# Fitting a minibinder to a charged site on methionine–tRNA ligase

This site on a bacterial methionine–tRNA ligase posed an awkward chemical problem: an acidic loop, several basic side chains and exposed hydrophobic residues lay close together. A charge that suited one patch could repel its neighbour, and polar groups had to find partners worth giving up water for.

Target sequence: MINFDEFQRVNLRVVKIIEAERVEDSDKLVKLIVDLGNEKRQIVAGIGKKYEPNQLINKEIVIIANLEPREIMGLESQGMLLAAKNQNNQPVLIVPDEEVSPGEKIS

Starting minibinder, 93 residues: MTLEERLEKKAKSKKEPLDIGQLLNKDGKSSEKVDLLLRVAKKQGRLNVYRFFDEDNDEFFDLLRDKEDEGKVKITEETDLYFEFTKYTVDIR

Modelled complex:
Amino acid sequence: MINFDEFQRVNLRVVKIIEAERVEDSDKLVKLIVDLGNEKRQIVAGIGKKYEPNQLINKEIVIIANLEPREIMGLESQGMLLAAKNQNNQPVLIVPDEEVSPGEKIS
Amino acid sequence: MTLEERLEKKAKSKKEPLDIGQLLNKDGKSSEKVDLLLRVAKKQGRLNVYRFFDEDNDEFFDLLRDKEDEGKVKITEETDLYFEFTKYTVDIR
Repeated sequence: MINFDEFQRVNLRVVKIIEAERVEDSDKLVKLIVDLGNEKRQIVAGIGKKYEPNQLINKEIVIIANLEPREIMGLESQGMLLAAKNQNNQPVLIVPDEEVSPGEKIS
Repeated sequence: MTLEERLEKKAKSKKEPLDIGQLLNKDGKSSEKVDLLLRVAKKQGRLNVYRFFDEDNDEFFDLLRDKEDEGKVKITEETDLYFEFTKYTVDIR
């Protein structure tokens, strides 16, 4: 079990996808540029078999914003989006119930 | 452009390590894919192969492991729960 202070260390944010493209030579990976309100970031995520890049533009999603950057296929990812799995083991994005300002903190 | 030609072009860009995860998702026999991987790795000395959790590539990786057992390659595995893959670093021996 974790306590509330431990939960508060996880920086969850709503972000808006402003650019999306497939990673060269990958069917699974997409490269996203997301707007956090005060900055933009690159996120690499394994959602490309479920989502086409054009479906992603202007979509609001949830990320953890304070993970250490990671590299995959020569690309830097500055956070991690949240997704659940459906019955077919495909990623399903976690999104706000209604539109909010990019960068809104989640608690 | 053939898959081999694309991989050789990417190898000439000299990004390290060279990643060929897309090879595993193409049609074709696993033995041919392993042979291609070894040919590319021989030119680069090393390359990475990604095995995503949601892909069935058991035959390819069994054959790749056979090459390690034969002493032709050294394989290092790193699992990434974040991107849901295992990275196989293949060093030519």

All structures and binding effects described here were computed, and none was measured. Every substitution was made in the binder, each time starting from the best design so far.

## The acidic loop and its surroundings

The first candidate, E55K, changed a loop glutamate that formed a salt bridge with target Lys49. It was predicted to leave the binder about as able to bind as before, and was not kept. Lys55 paired with target Asp27 but sat near the like charge of Lys49. The pose also shifted, with loop backbone replacing binder Arg6 and Lys10 as the partner of target Asp25, so gains and losses may have cancelled.

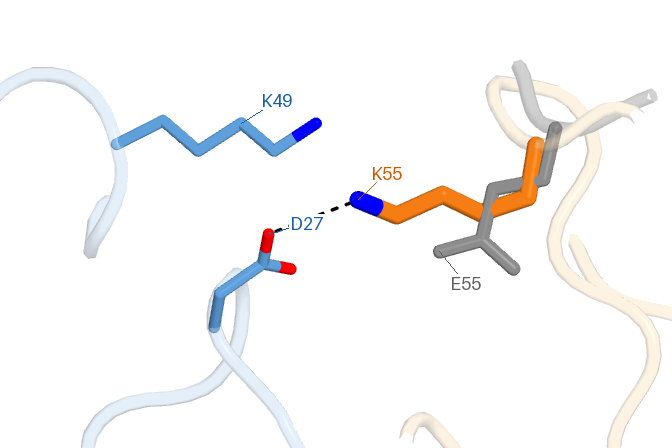
E55K near target Asp27 and Lys49, with the old binder laid onto the new pose; in close-ups the old side chain is gray, the new one orange and the target blue. Dashes in these pictures mark polar contacts in a single prediction; some don't hold up in repeat predictions, and the text doesn't count them.

Next came Q22K, at a loop glutamine resting against target Asp25 and Ser26. Its computed binding was much the same, so Gln22 stayed. The lysine also reached target Asp27 but made no salt bridge, which may explain why the added charge bought nothing.

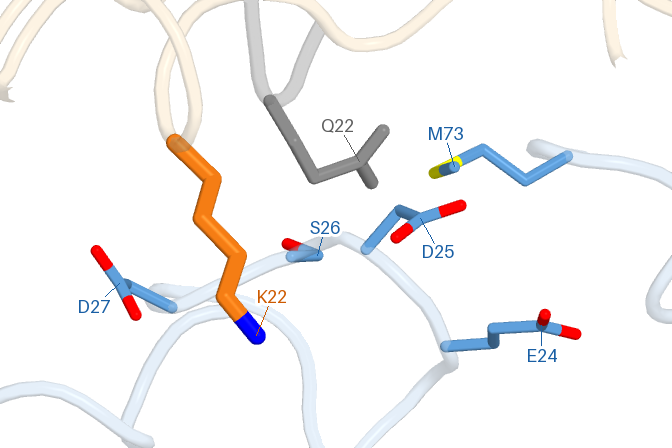
Q22K beside target residues Glu24 to Asp27 and Met73.

Q22E and L23K changed that same glutamine and its neighbour, a leucine with no steady target contact. Predicted binding strength grew greatly, and both were carried forward. Both new residues made backbone-to-backbone hydrogen bonds with target Asp25. Glu22 also hydrogen-bonded to target Ser26 and the backbone of Asp27 and Lys28, while Lys23 formed a salt bridge with Asp27. An acid can suit an acidic loop if it faces backbone NH groups, as Glu22 probably did, though the credit belonged to the pair.

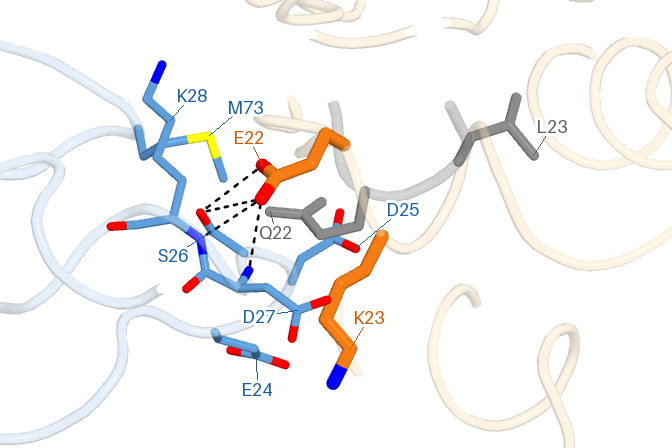
Q22E and L23K along target residues Glu24 to Lys28, with Met73.

D19L and Y82F altered separate loops. Binder Asp19 lay against target Met73, while Tyr82 touched target Arg70 and Met80 and hydrogen-bonded to the Gly79 backbone. From what the model said, the pair likely had little effect on binding, and it was dropped. Leu19 and Phe82 kept the packing without that hydrogen bond, suggesting that the tyrosine hydroxyl was dispensable.

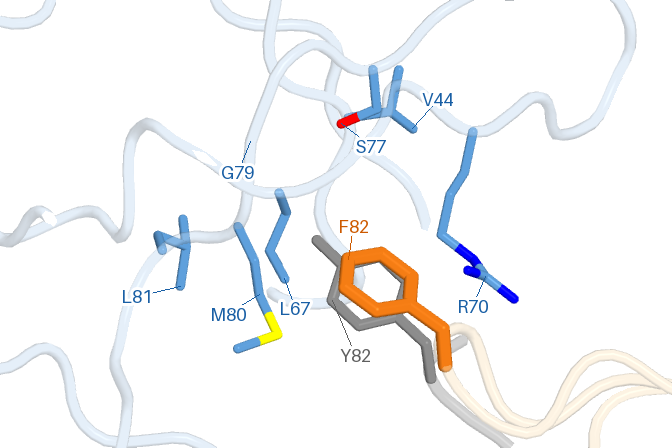
Y82F among target residues including Arg70, Gly79 and Met80.

E22M and K23L put hydrophobic side chains where binder Glu22 and Lys23 bonded to the acidic loop. Set against the best design so far, this candidate was a weaker binder in the prediction. Met22 merely rested on target Asp25, and Leu23 had no lasting contact. Losing the polar network, backbone bonds included, was the likely cost.

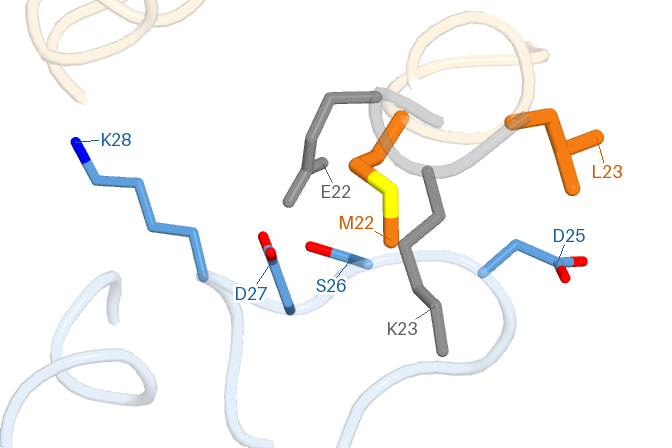
E22M and K23L opposite target residues Asp25 to Lys28.

K23E reversed only the charge that paired with target Asp27. With the best design so far as the baseline, it sharply lowered predicted affinity. The binder could not be placed with confidence, so its contacts were unknown, but repulsion from target Asp25 and Asp27 was a plausible cause.

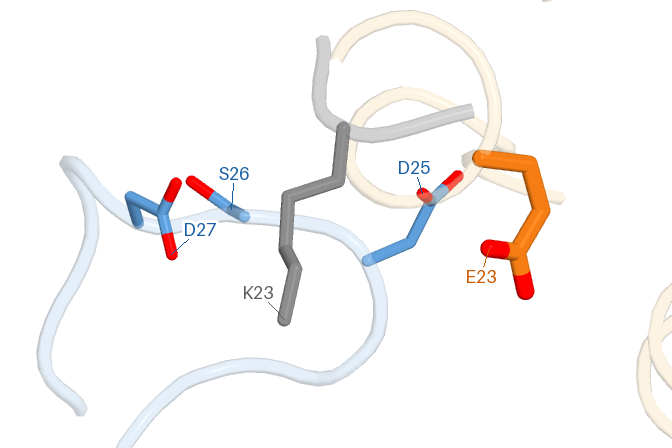
K23E laid onto the earlier design's pose, near target Asp25, Ser26 and Asp27.

## The binder's strands and flanking positions

G21A and E84Y replaced a loop glycine that grazed target Asp25 and Met73, and a third-strand glutamate paired with target Lys85. The candidate was expected to be far less able to bind. Again no reliable pose emerged. Alanine may have restricted the loop's backbone, or tyrosine may have fitted poorly, and the two effects could not be separated.

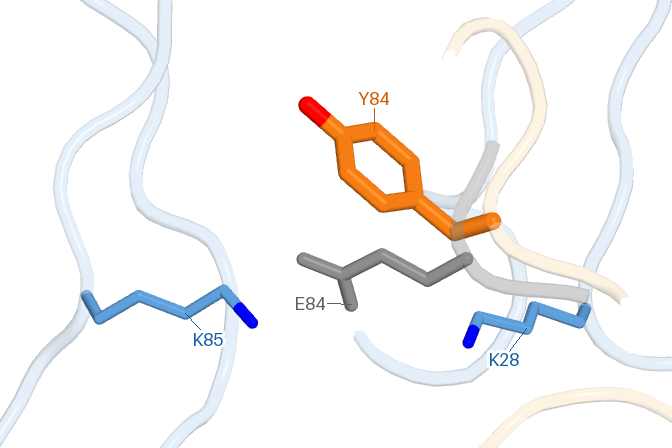
E84Y laid onto the earlier design's pose, near target Lys28 and Lys85.

R65Y changed a third-helix residue with no regular contact with the target. In modelled binding it was essentially no different from the best design so far, and it was set aside. Tyr65 also stayed clear of the target. Binder Glu84 lost its salt bridge to target Lys85 and binder Phe52 picked up target Met73, with no evident net effect.

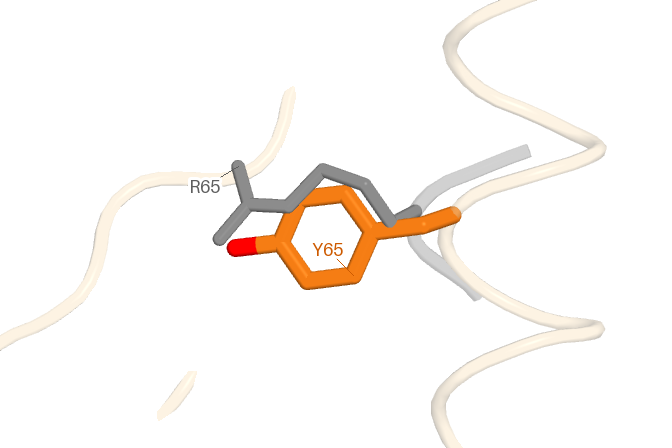
R65Y, with no target residue close enough to be drawn.

F52D replaced a first-strand phenylalanine lying against target Lys28, Leu29 and Ile72. The computed strength of binding rose greatly, and Asp52 joined Glu22 and Lys23 in the best design so far. It formed salt bridges with target Lys28 and Lys49, while binder Asp54 let go of Lys28. Binder Arg6 gained salt bridges to target Glu24 and Asp25, and the binder's Phe83 made a backbone hydrogen bond to Lys28. A carboxylate between the lysines apparently outweighed the lost aromatic packing.

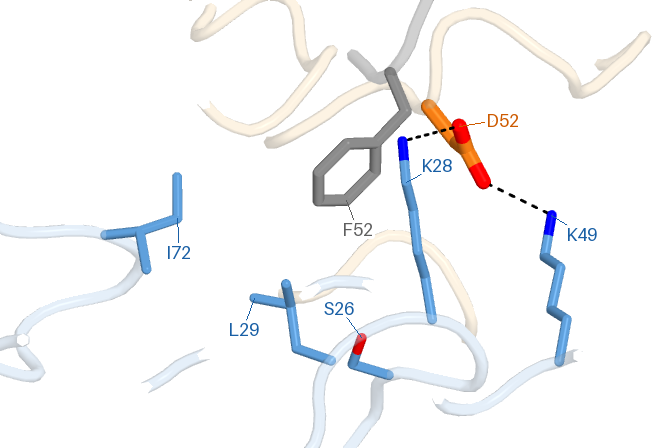
F52D with target Lys28, Leu29, Lys49 and Ile72.

## The target's Glu24 to Lys28 stretch

E22K reversed the charge of the glutamate that hydrogen-bonded to target Ser26 and the backbone of Asp27 and Lys28. According to the model, it likely diminished binding severely. Lys22 kept only its backbone bond to target Asp25, and binder Lys23 lost its own. Lysine's side chain cannot accept hydrogen bonds as a carboxylate does. That would also explain why it had been harmless in place of Gln22, which had no such network to lose.

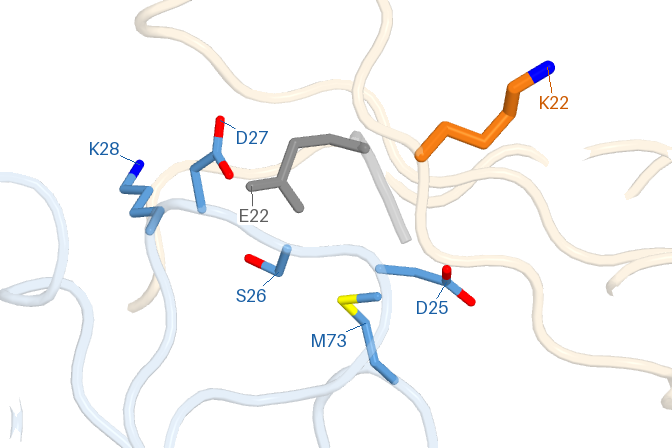
E22K beside target residues Asp25 to Lys28 and Met73.

K10N and G21R changed a first-helix lysine paired with target Glu24, and the glycine that skimmed target Asp25 and Met73. Against the best design so far, this candidate was predicted to bind much more weakly. Asn10 made no steady contact. Arg21 hydrogen-bonded to the backbone of target Glu24 and Met73, but binder Glu22 lost its backbone bond to Asp25, and Asp19 left Met73. Either the missing salt bridge or a disturbed loop could have been responsible.

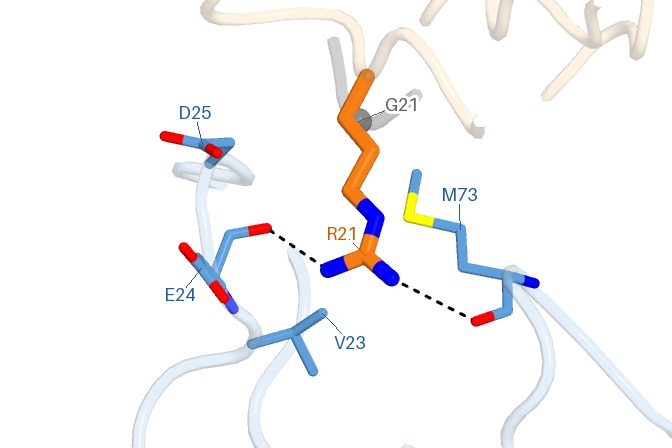
G21R near target Val23, Glu24, Asp25 and Met73.

D19W and G21Y placed large rings at the aspartate touching target Met73 and at that same glycine. Computed affinity fell far below the baseline. Neither ring settled on the target, and binder Glu22 lost its hydrogen bonds to target Asp25 and Ser26. The bulk probably displaced the loop. Every candidate that replaced Gly21 fared badly, though each carried a second substitution.

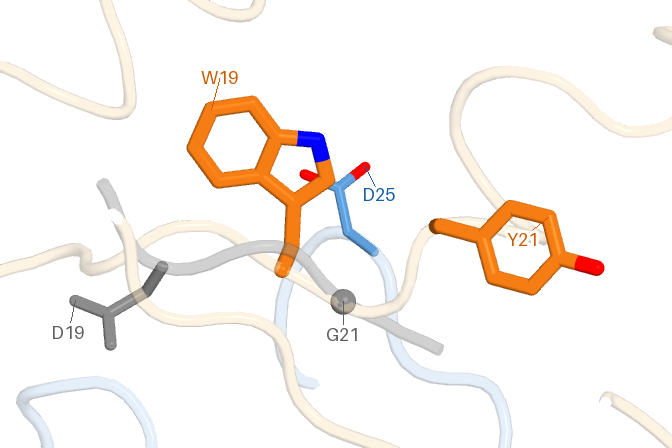
D19W and G21Y with target Asp25, the old binder laid onto the new pose.

D52N removed the charge bridging target Lys28 and Lys49 while keeping nearly the same shape. It was predicted to leave the binder less able to bind, so Asp52 stayed. Asn52 hydrogen-bonded to Lys28, but the salt bridges were gone, as were the bonds from binder Arg6 to target Glu24 and from the Glu22 backbone to target Asp25. With both phenylalanine and asparagine behind aspartate, the charge itself seemed to matter.

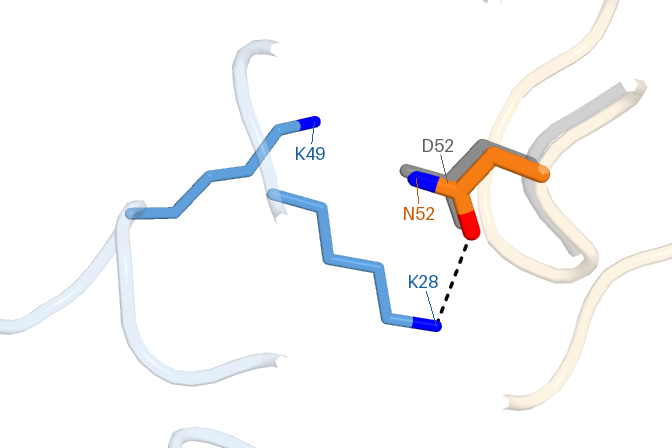
D52N with target Lys28 and Lys49.

## The binder's third strand and the loop before it

Y82Q and E84K came together. Binder Tyr82 touched target Leu67, Arg70, Met80 and the Gly79 backbone, while Glu84 formed salt bridges with target Lys28 and Lys85. The candidate's modelled binding was about level with the best design so far, and it was not adopted. Gln82 touched only Met80. Lys84 kept a backbone hydrogen bond to Lys28 but sat near the like charge of Lys85. Binder Phe83 gained packing on target Arg70, though the contacts did not fully explain this tolerance.

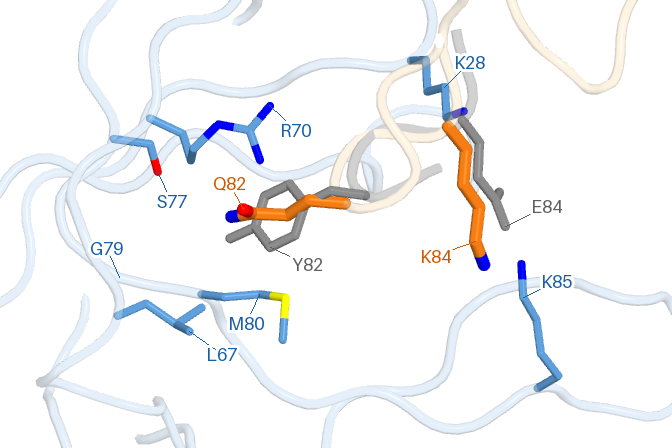
Y82Q and E84K among target Lys28, Leu67, Arg70, Met80 and Lys85.

F83L changed a phenylalanine that packed against target Val44 and Ile72, with its backbone bonded to target Lys28. Predicted binding strength shrank, and Phe83 was retained. Leu83 kept the backbone bond and Ile72 but touched target Ala45 instead of Val44, and binder Tyr82 lost its bond to target Gly79. The larger, flat ring probably filled this hydrophobic spot better.

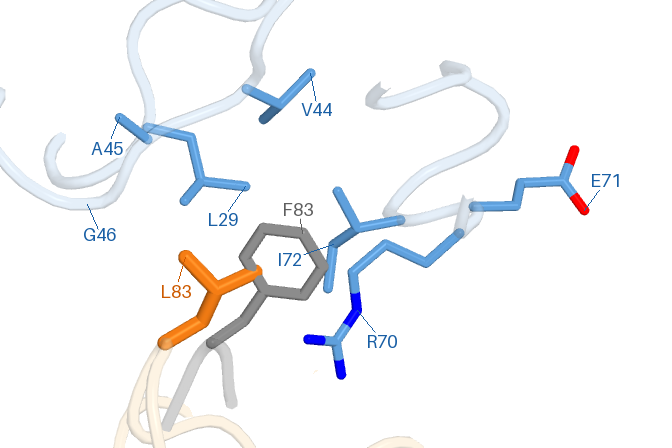
F83L with target residues including Val44, Ala45 and Ile72.

E84D shortened the acid that reached target Lys28 and Lys85. By the model's account it likely had little effect on binding, so Glu84 remained. Asp84 lost the salt bridges but kept the backbone bond to Lys28. Together with the lysine result, this suggested that charge mattered little here.

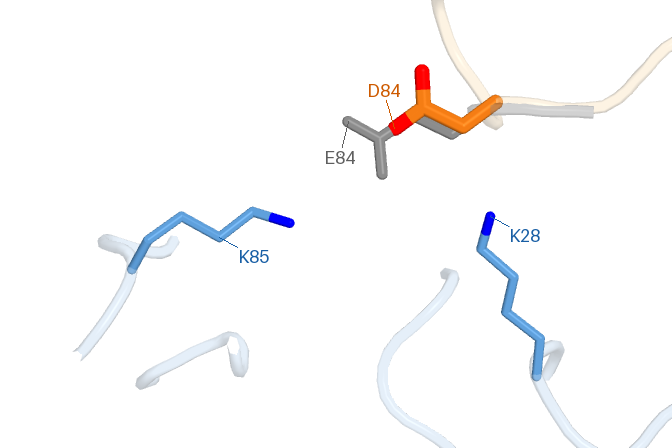
E84D near target Lys28 and Lys85.

## The interface as a whole

The best design overall carried Q22E, L23K and F52D. It was predicted to bind far better than the start, with a confidently modelled interface.

Final sequence: MTLEERLEKKAKSKKEPLDIGEKLNKDGKSSEKVDLLLRVAKKQGRLNVYRDFDEDNDEFFDLLRDKEDEGKVKITEETDLYFEFTKYTVDIR

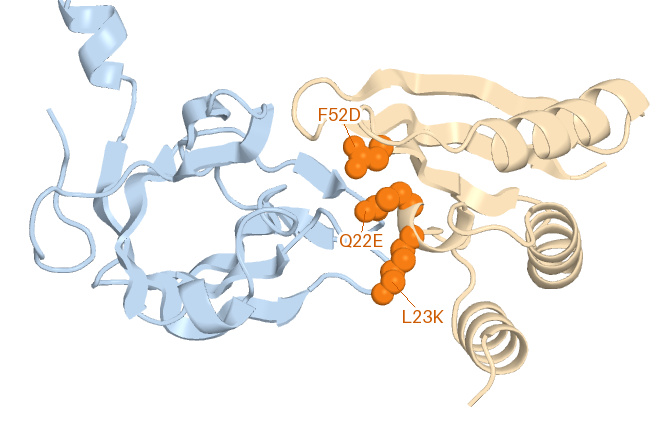
The final complex, with the target pale blue, the binder pale orange and the side chains that differ from the start as orange spheres.

The predictions favored a binder that engaged both the backbone and the side chains of the target's Asp25 to Lys28 loop, with glutamate at binder position 22 to accept hydrogen bonds and lysine at 23 to meet Asp27. They also favored aspartate at 52, between target Lys28 and Lys49, and phenylalanine at 83 against target Val44 and Ile72. Binder Tyr50 and Phe85 covered target Ile72 and Met73, and Arg6 met the acidic loop, but these were never varied.

The substitutions to avoid, by these predictions, were charge reversals at 22 or 23, a hydrophobic pair there, a neutral residue at 52 and leucine at 83. Keeping Gly21, and perhaps Lys10, looked prudent, although neither was changed alone. Binder positions 55, 65, 82 and 84 appeared more forgiving, apart from the unresolved case of Tyr84.